# Fitting a nanobody to a thioredoxin

The starting design is a nanobody set against a thioredoxin from Coriobacteriales, with all three CDR loops and part of its framework touching the target. Every structure and binding outcome here comes from computer prediction, not measurement.

Target: MHLRELAPGEQLEDIIASSPLALLQFGTQSCAPCGALHQKIDSWLDEREKTPGHLPLAAVYISLDEHPALAAQADVLSAPTLRFYAEGQLWAEAKGYFSLEAFLGRAERAEQILQEGTASQTR

Starting nanobody: QVQLVESGGGSVQAGGSLRLSCAASGSISNIISMGWYRQAPGKQRELVAAIYRGGVTIYADFVKGRFTISRDNAKNTVYLQMNSLKPEDTAVYYCKARPFIPGERFKTVDYWGQGTQVTVSS

Predicted structure:
Amino acid sequence: MHLRELAPGEQLEDIIASSPLALLQFGTQSCAPCGALHQKIDSWLDEREKTPGHLPLAAVYISLDEHPALAAQADVLSAPTLRFYAEGQLWAEAKGYFSLEAFLGRAERAEQILQEGTASQTR
Amino acid sequence: QVQLVESGGGSVQAGGSLRLSCAASGSISNIISMGWYRQAPGKQRELVAAIYRGGVTIYADFVKGRFTISRDNAKNTVYLQMNSLKPEDTAVYYCKARPFIPGERFKTVDYWGQGTQVTVSS
Repeated sequence: MHLRELAPGEQLEDIIASSPLALLQFGTQSCAPCGALHQKIDSWLDEREKTPGHLPLAAVYISLDEHPALAAQADVLSAPTLRFYAEGQLWAEAKGYFSLEAFLGRAERAEQILQEGTASQTR
Repeated sequence: QVQLVESGGGSVQAGGSLRLSCAASGSISNIISMGWYRQAPGKQRELVAAIYRGGVTIYADFVKGRFTISRDNAKNTVYLQMNSLKPEDTAVYYCKARPFIPGERFKTVDYWGQGTQVTVSS
């Protein structure tokens, strides 16, 4: 599994609403670290796919060069920017200088909380 | 404002089948997912199945391929086909809808139906 590119005309809201989980990377062609970040995320997605028990996840790369209006609409001011959504809600965001490990740890924690919350939705 | 109306519950012998329906009305254009939860007496409510916009589905492990969730977009209705029913499936089944609220980081508001009883006798 890997980050797929945002299709022409595709809306971010449709991606976020398509699955219990969504991971978005925003980038540009001038973003020097974006390629290495993309590869590290693809590796994490591949290992996650091999591990049983995970919820479905939509993973999309957004080129701000190809979708310039999205920068303003999504309030994305820099590349790279990572966002993780659970049940349509933004749970984690990383931009500027950040630890990918810390970001992915928050994403894994959000999934765990979601799975625990659905099991205890009583009273 | 979303209203959910469940139907199709009832009594059946073990090994039998039932089909639950949940019709949604009101402000339904922004629903991210619909699904089914169940609650047996003295137990916590638990997920049975959910379907997301675009058709992604999830199922609880205890389903083991016996139940199928589906959606009819023209009728704004979600179905749970329940086959090979066991007495352990006896519960009140609730329909849930989760709205998509753009820009909301920490707020989730779910809509629930009134529930429909499913009773499986041995």

Numbering runs sequentially along each chain, with no antibody scheme. The binder's I32, Y52 and R98 gather around target E87, while its F100 rests against target E13, I16 and G88. Each candidate alters the best design so far and is compared with it.

## CDR2 charge and the CDR3 loop

Problem: True or false: R53D strengthens predicted binding.

Solution: False; predicted binding gets much weaker. In CDR2, R53 forms a salt bridge with target D14 and touches A17. With aspartate, no reliable pose emerges, plausibly because like charges now face each other.

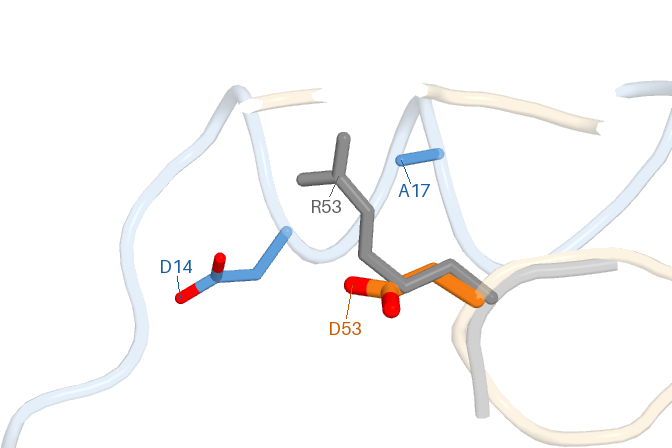
R53D near target D14 and A17, with the old side chain gray, the new one orange and target residues blue. Dashes in these pictures mark polar contacts in a single prediction; the text counts only contacts that most of the models share.

Problem: What is the net effect of E104R on predicted binding?

Solution: A predicted gain, and R104 is carried forward. Either side chain at this CDR3 position only grazes target Q89 and L90. Binder R105 gains contact with target W91, while binder K107 loses its backbone hydrogen bond to Q89. Positive charge may suit this acidic target better.

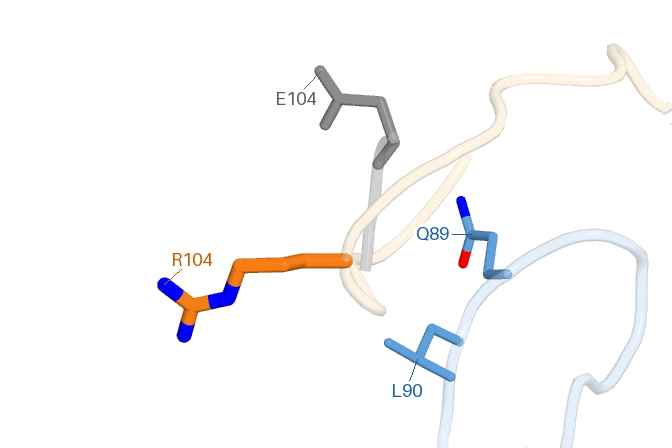
E104R beside target Q89 and L90.

Problem: If the binder carried T108A, would its predicted binding get stronger?

Solution: No, it is predicted to weaken sharply. Alanine gives up threonine's faint touch on target Q89, and binder F100 and R105 lose target A17 and W91, respectively, although R53 gains a salt bridge to D14. The branched side chain may help support CDR3.

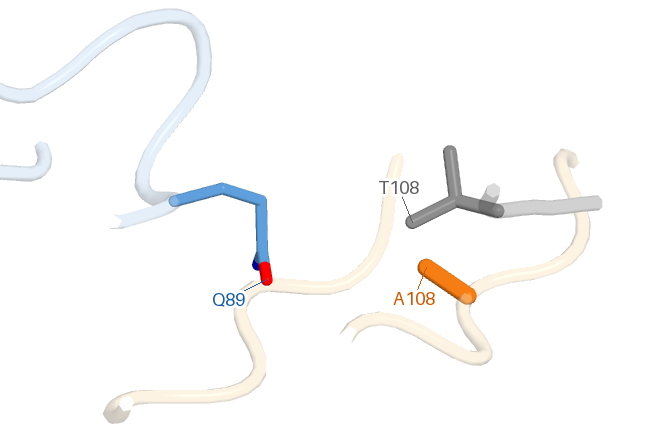
T108A near target Q89.

## Across the CDR loops

Problem: True or false: I28V improves modelled binding.

Solution: False; modelled binding weakens. Neither residue at this CDR1 position holds a lasting contact with the target, so the contacts leave the loss unexplained.

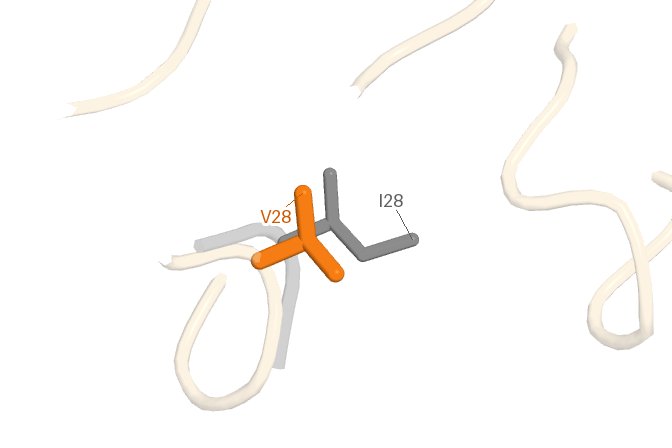
I28V, with no target residue close enough to draw.

Problem: How does Y52F+F100L+F106S change predicted binding overall?

Solution: It gives a predicted loss. In CDR2, F52 lacks tyrosine's hydrogen bond to target E87. In CDR3, L100 lets go of target I16 and A17, and S106 loses the backbone hydrogen bond to Q89. The pose also shifts, and this candidate cannot apportion the blame.

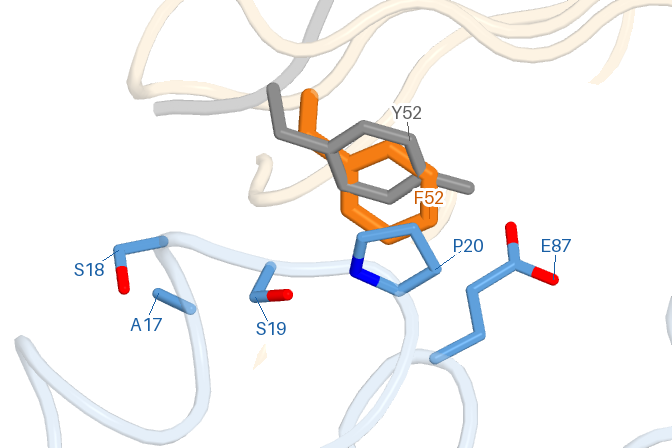
Y52F amid target A17, S18, S19, P20 and E87.

Problem: Would P99A make predicted binding stronger?

Solution: No, predicted binding stays about the same, and proline remains. Neither version of this CDR3 residue steadily touches the target. The pose shifts with apparently offsetting changes: binder F106 picks up target E13 and I16, for example, as F100 releases I16.

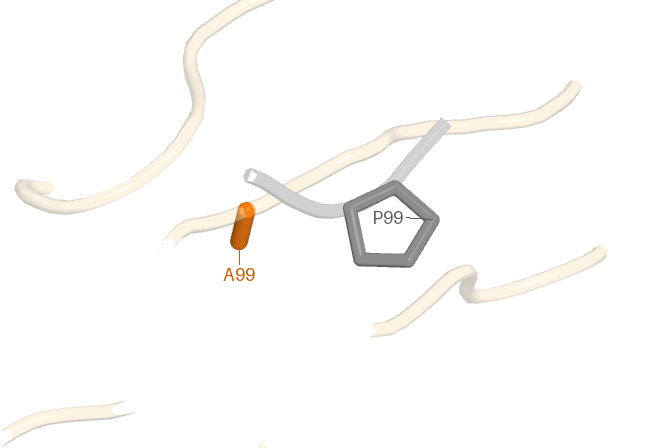
P99A, with no target residue near enough to show.

Problem: True or false: I32M+V56P+F106I strengthens predicted binding.

Solution: True, predicted binding improves, and all three are kept. In CDR1, M32 retains target A17 and E87 and also reaches G88. Binder P56, like valine, touches target S19 and the target's own P56, while I106 preserves the backbone hydrogen bond to Q89. New backbone hydrogen bonds join binder G54 to target S18 and binder I101 to target Q89. The credit belongs to the set.

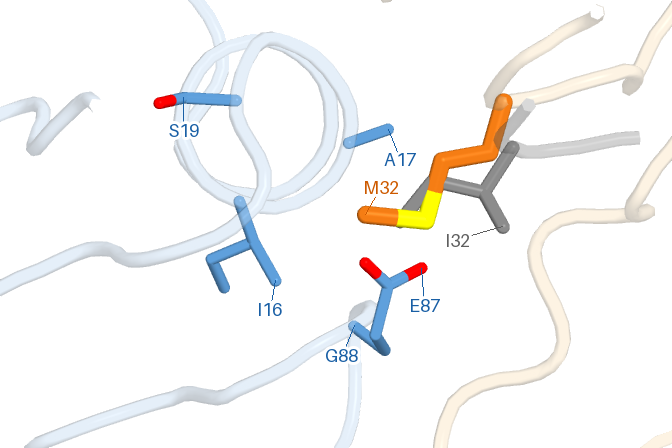
I32M among target I16, A17, S19, E87 and G88.

## Around target E87 and the nearby loops

Problem: What is the net effect of R98W on computed binding?

Solution: A large computed loss. R98, in CDR3, forms a salt bridge with target E87, and the tryptophan variant finds no convincing pose. A bulky, neutral ring presumably cannot replace that charge pairing.

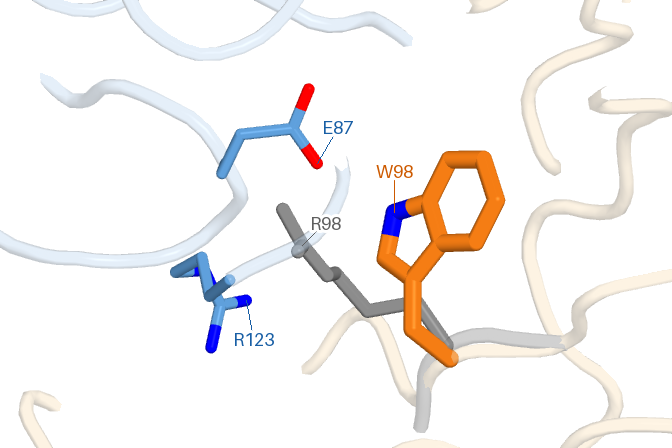
R98W, laid onto the earlier design's pose, with target E87 and R123.

Problem: If the binder carried P56V, would its predicted binding get stronger?

Solution: No, it is predicted to stay about the same, so proline stays. Valine keeps target P56 but loses S19, and the bond from binder G54 to target S18 disappears. A new salt bridge from binder R53 to target E13 may compensate. Proline alone seems not to explain the earlier gain.

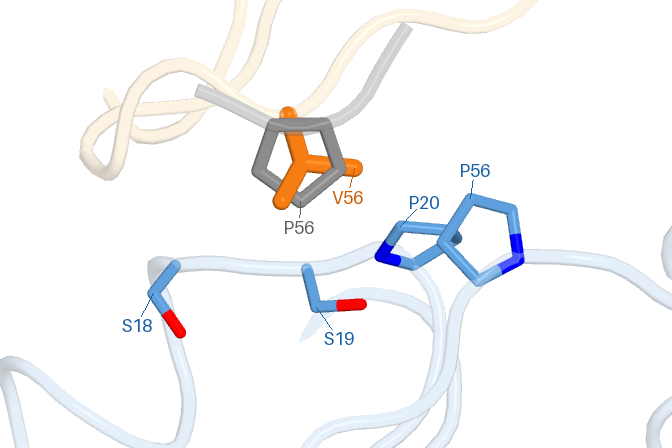
Binder P56V near target S18, S19, P20 and P56.

Problem: True or false: F100L improves predicted binding.

Solution: False; predicted binding weakens. Phenylalanine spans target E13, I16 and A17 on a helix, plus G88 in a loop. Leucine misses I16, and binder R104 loses target L90. The broader ring probably fills this space better.

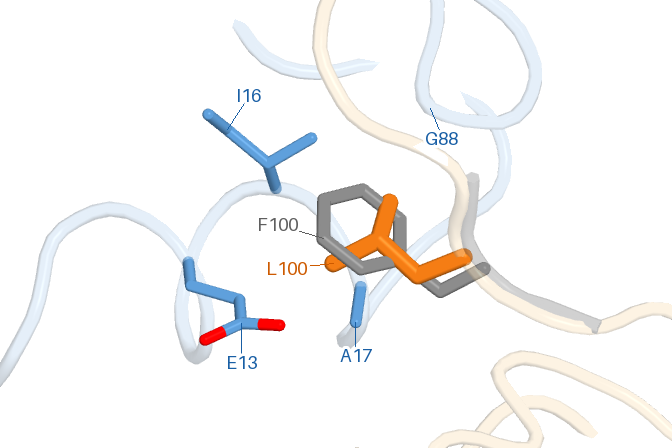
F100L against target E13, I16, A17 and G88.

Problem: What does Y52E do to modelled binding overall?

Solution: It causes a large modelled loss. Y52 lies against target S19 and P20 and hydrogen-bonds to E87. Glutamate yields no dependable pose, probably because it removes the ring and brings negative charge up to E87.

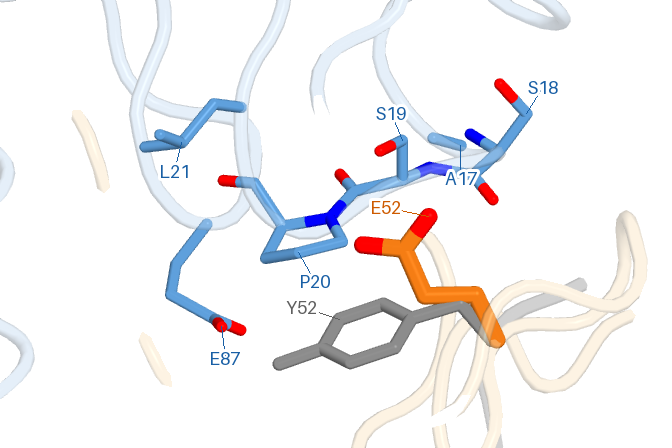
Y52E, laid onto the earlier design's pose, with target A17, S18, S19, P20, L21 and E87.

Problem: Would Y52F strengthen predicted binding?

Solution: No, predicted binding falls steeply. The ring still meets target S19, P20 and E87, but the hydrogen bond to E87 is gone, as is binder R105's backbone bond to target Q89. Only a hydroxyl has been removed, which suggests that it matters greatly.

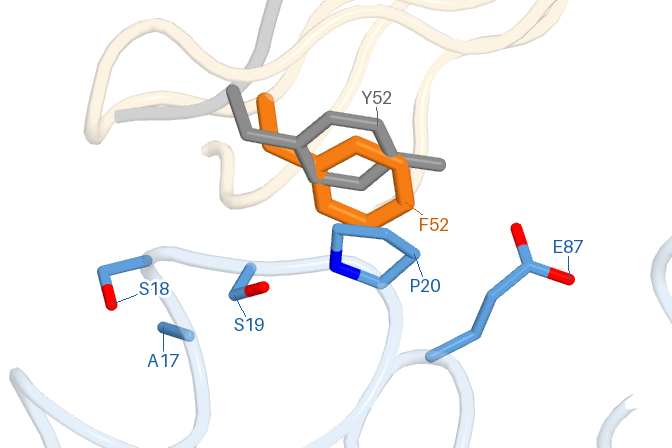
Y52F beside target A17, S18, S19, P20 and E87.

## The target's strand and helix edge

Problem: True or false: T108V strengthens predicted binding.

Solution: True, predicted binding improves, and V108 is carried forward. Like threonine, valine just brushes target Q89, and binder I58 loses target P20, so contacts do not explain the gain. Given alanine's result, a branched shape seems useful here and the hydroxyl dispensable.

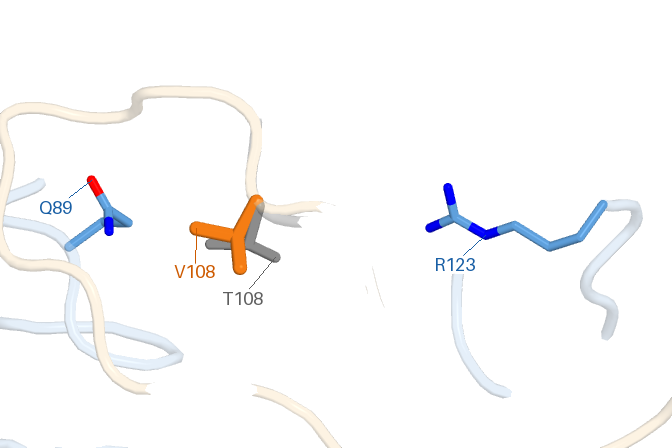
T108V near target Q89 and R123.

Problem: What is the net effect of G54Q+I101T+P102Y on predicted binding?

Solution: A large predicted loss. Q54 still touches target S18 but lacks glycine's backbone hydrogen bond. T101 loses its backbone bond to target Q89, and neighbouring G103 loses its own to target L90. Y102 makes firmer contact with target E13, apparently too little to compensate. No single substitution can be blamed.

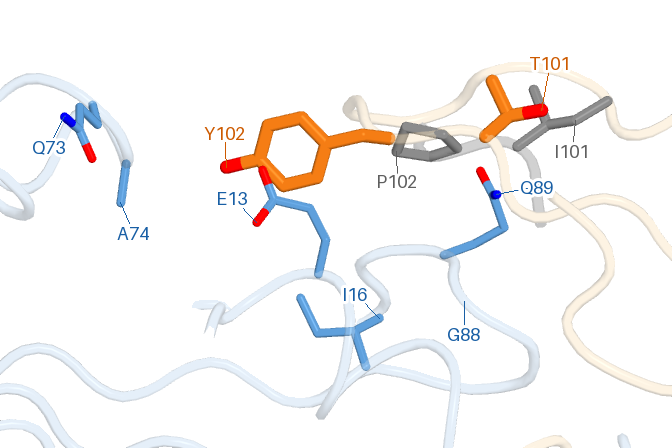
P102Y and I101T with target E13, I16, Q73, A74, G88 and Q89.

Problem: If the binder carried M32I+P56V+K107R, would its computed binding get stronger?

Solution: No, computed binding weakens. I32 falls short of target G88, V56 still meets target P56, and neither residue at 107 holds a steady contact. Binder G54 again loses its bond to target S18. P56V was neutral earlier, which casts suspicion on the other two or on the combination.

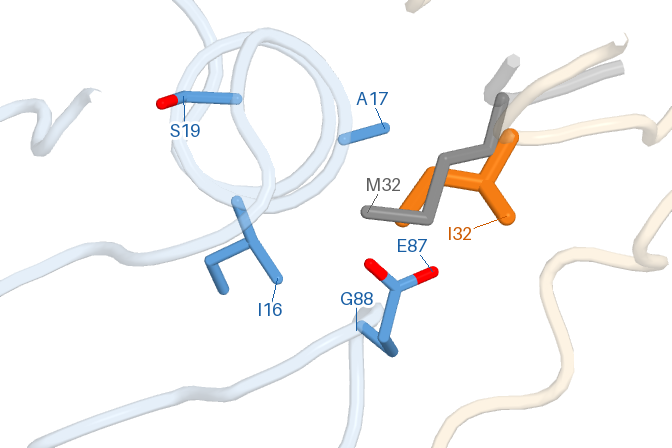
M32I beside target I16, A17, S19, E87 and G88.

Problem: True or false: I101Q improves predicted binding.

Solution: False; predicted binding is essentially unchanged, and isoleucine stays. Both residues hydrogen-bond to target Q89 through their backbone, which may explain the tolerance. Binder R53 gains a salt bridge to target D14 without evident benefit.

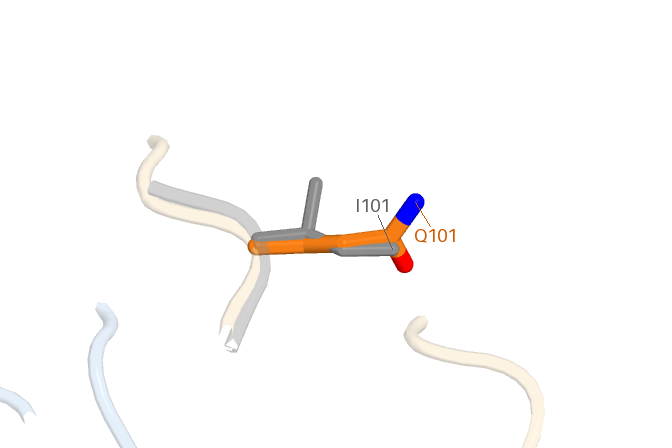
I101Q, with no target residue within drawing range.

Problem: What is the net effect of M32P on predicted binding?

Solution: A large predicted loss. Methionine lies across target A17, E87 and G88, whereas proline leaves no credible pose. Its short ring probably lacks the reach and may distort CDR1.

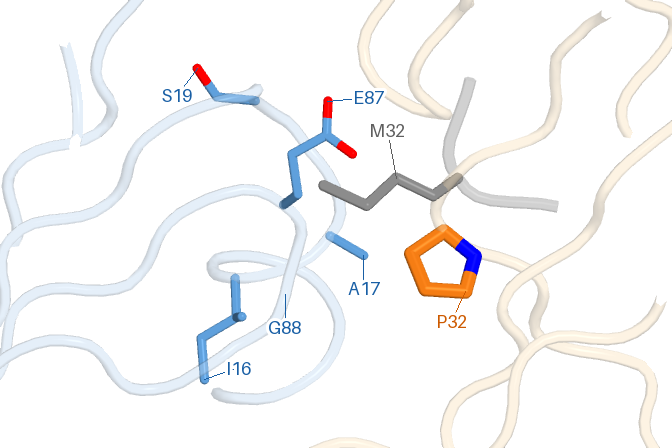
M32P near target I16, A17, S19, E87 and G88.

## What this target wants

The best design overall is I32M+V56P+E104R+F106I+T108V. It is predicted to bind far better than the start, with a confidently modelled interface.

Final nanobody: QVQLVESGGGSVQAGGSLRLSCAASGSISNIMSMGWYRQAPGKQRELVAAIYRGGPTIYADFVKGRFTISRDNAKNTVYLQMNSLKPEDTAVYYCKARPFIPGRRIKVVDYWGQGTQVTVSS

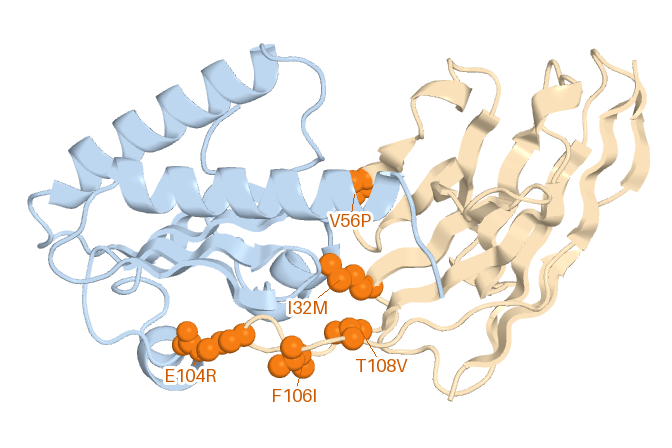
The final complex, with the target pale blue, the binder pale orange and side chains that differ from the start as orange spheres.

The predictions favor surrounding target E87 with a tyrosine hydroxyl at binder position 52, an arginine at 98 and a long, flexible methionine at 32. They prefer phenylalanine at 100, against the target's helix.

Along the target's strand, CDR3 relies on backbone hydrogen bonds: binder I101, R105 and I106 to Q89, and G103 to L90. Arginine suits 104, where it forms a salt bridge with target E93 in the final model, and valine does best of the residues tried at 108. Binder G54 bonds to the backbone of target S18, while framework Y37, R45 and W112 hold target Q121.

Binder positions 56, 99 and 101 tolerate some change. The predictions argue against acidic residues at 52 and 53, phenylalanine at 52, tryptophan at 98, proline at 32, and smaller side chains at 28, 100 and 108, even where a residue makes little contact with the target.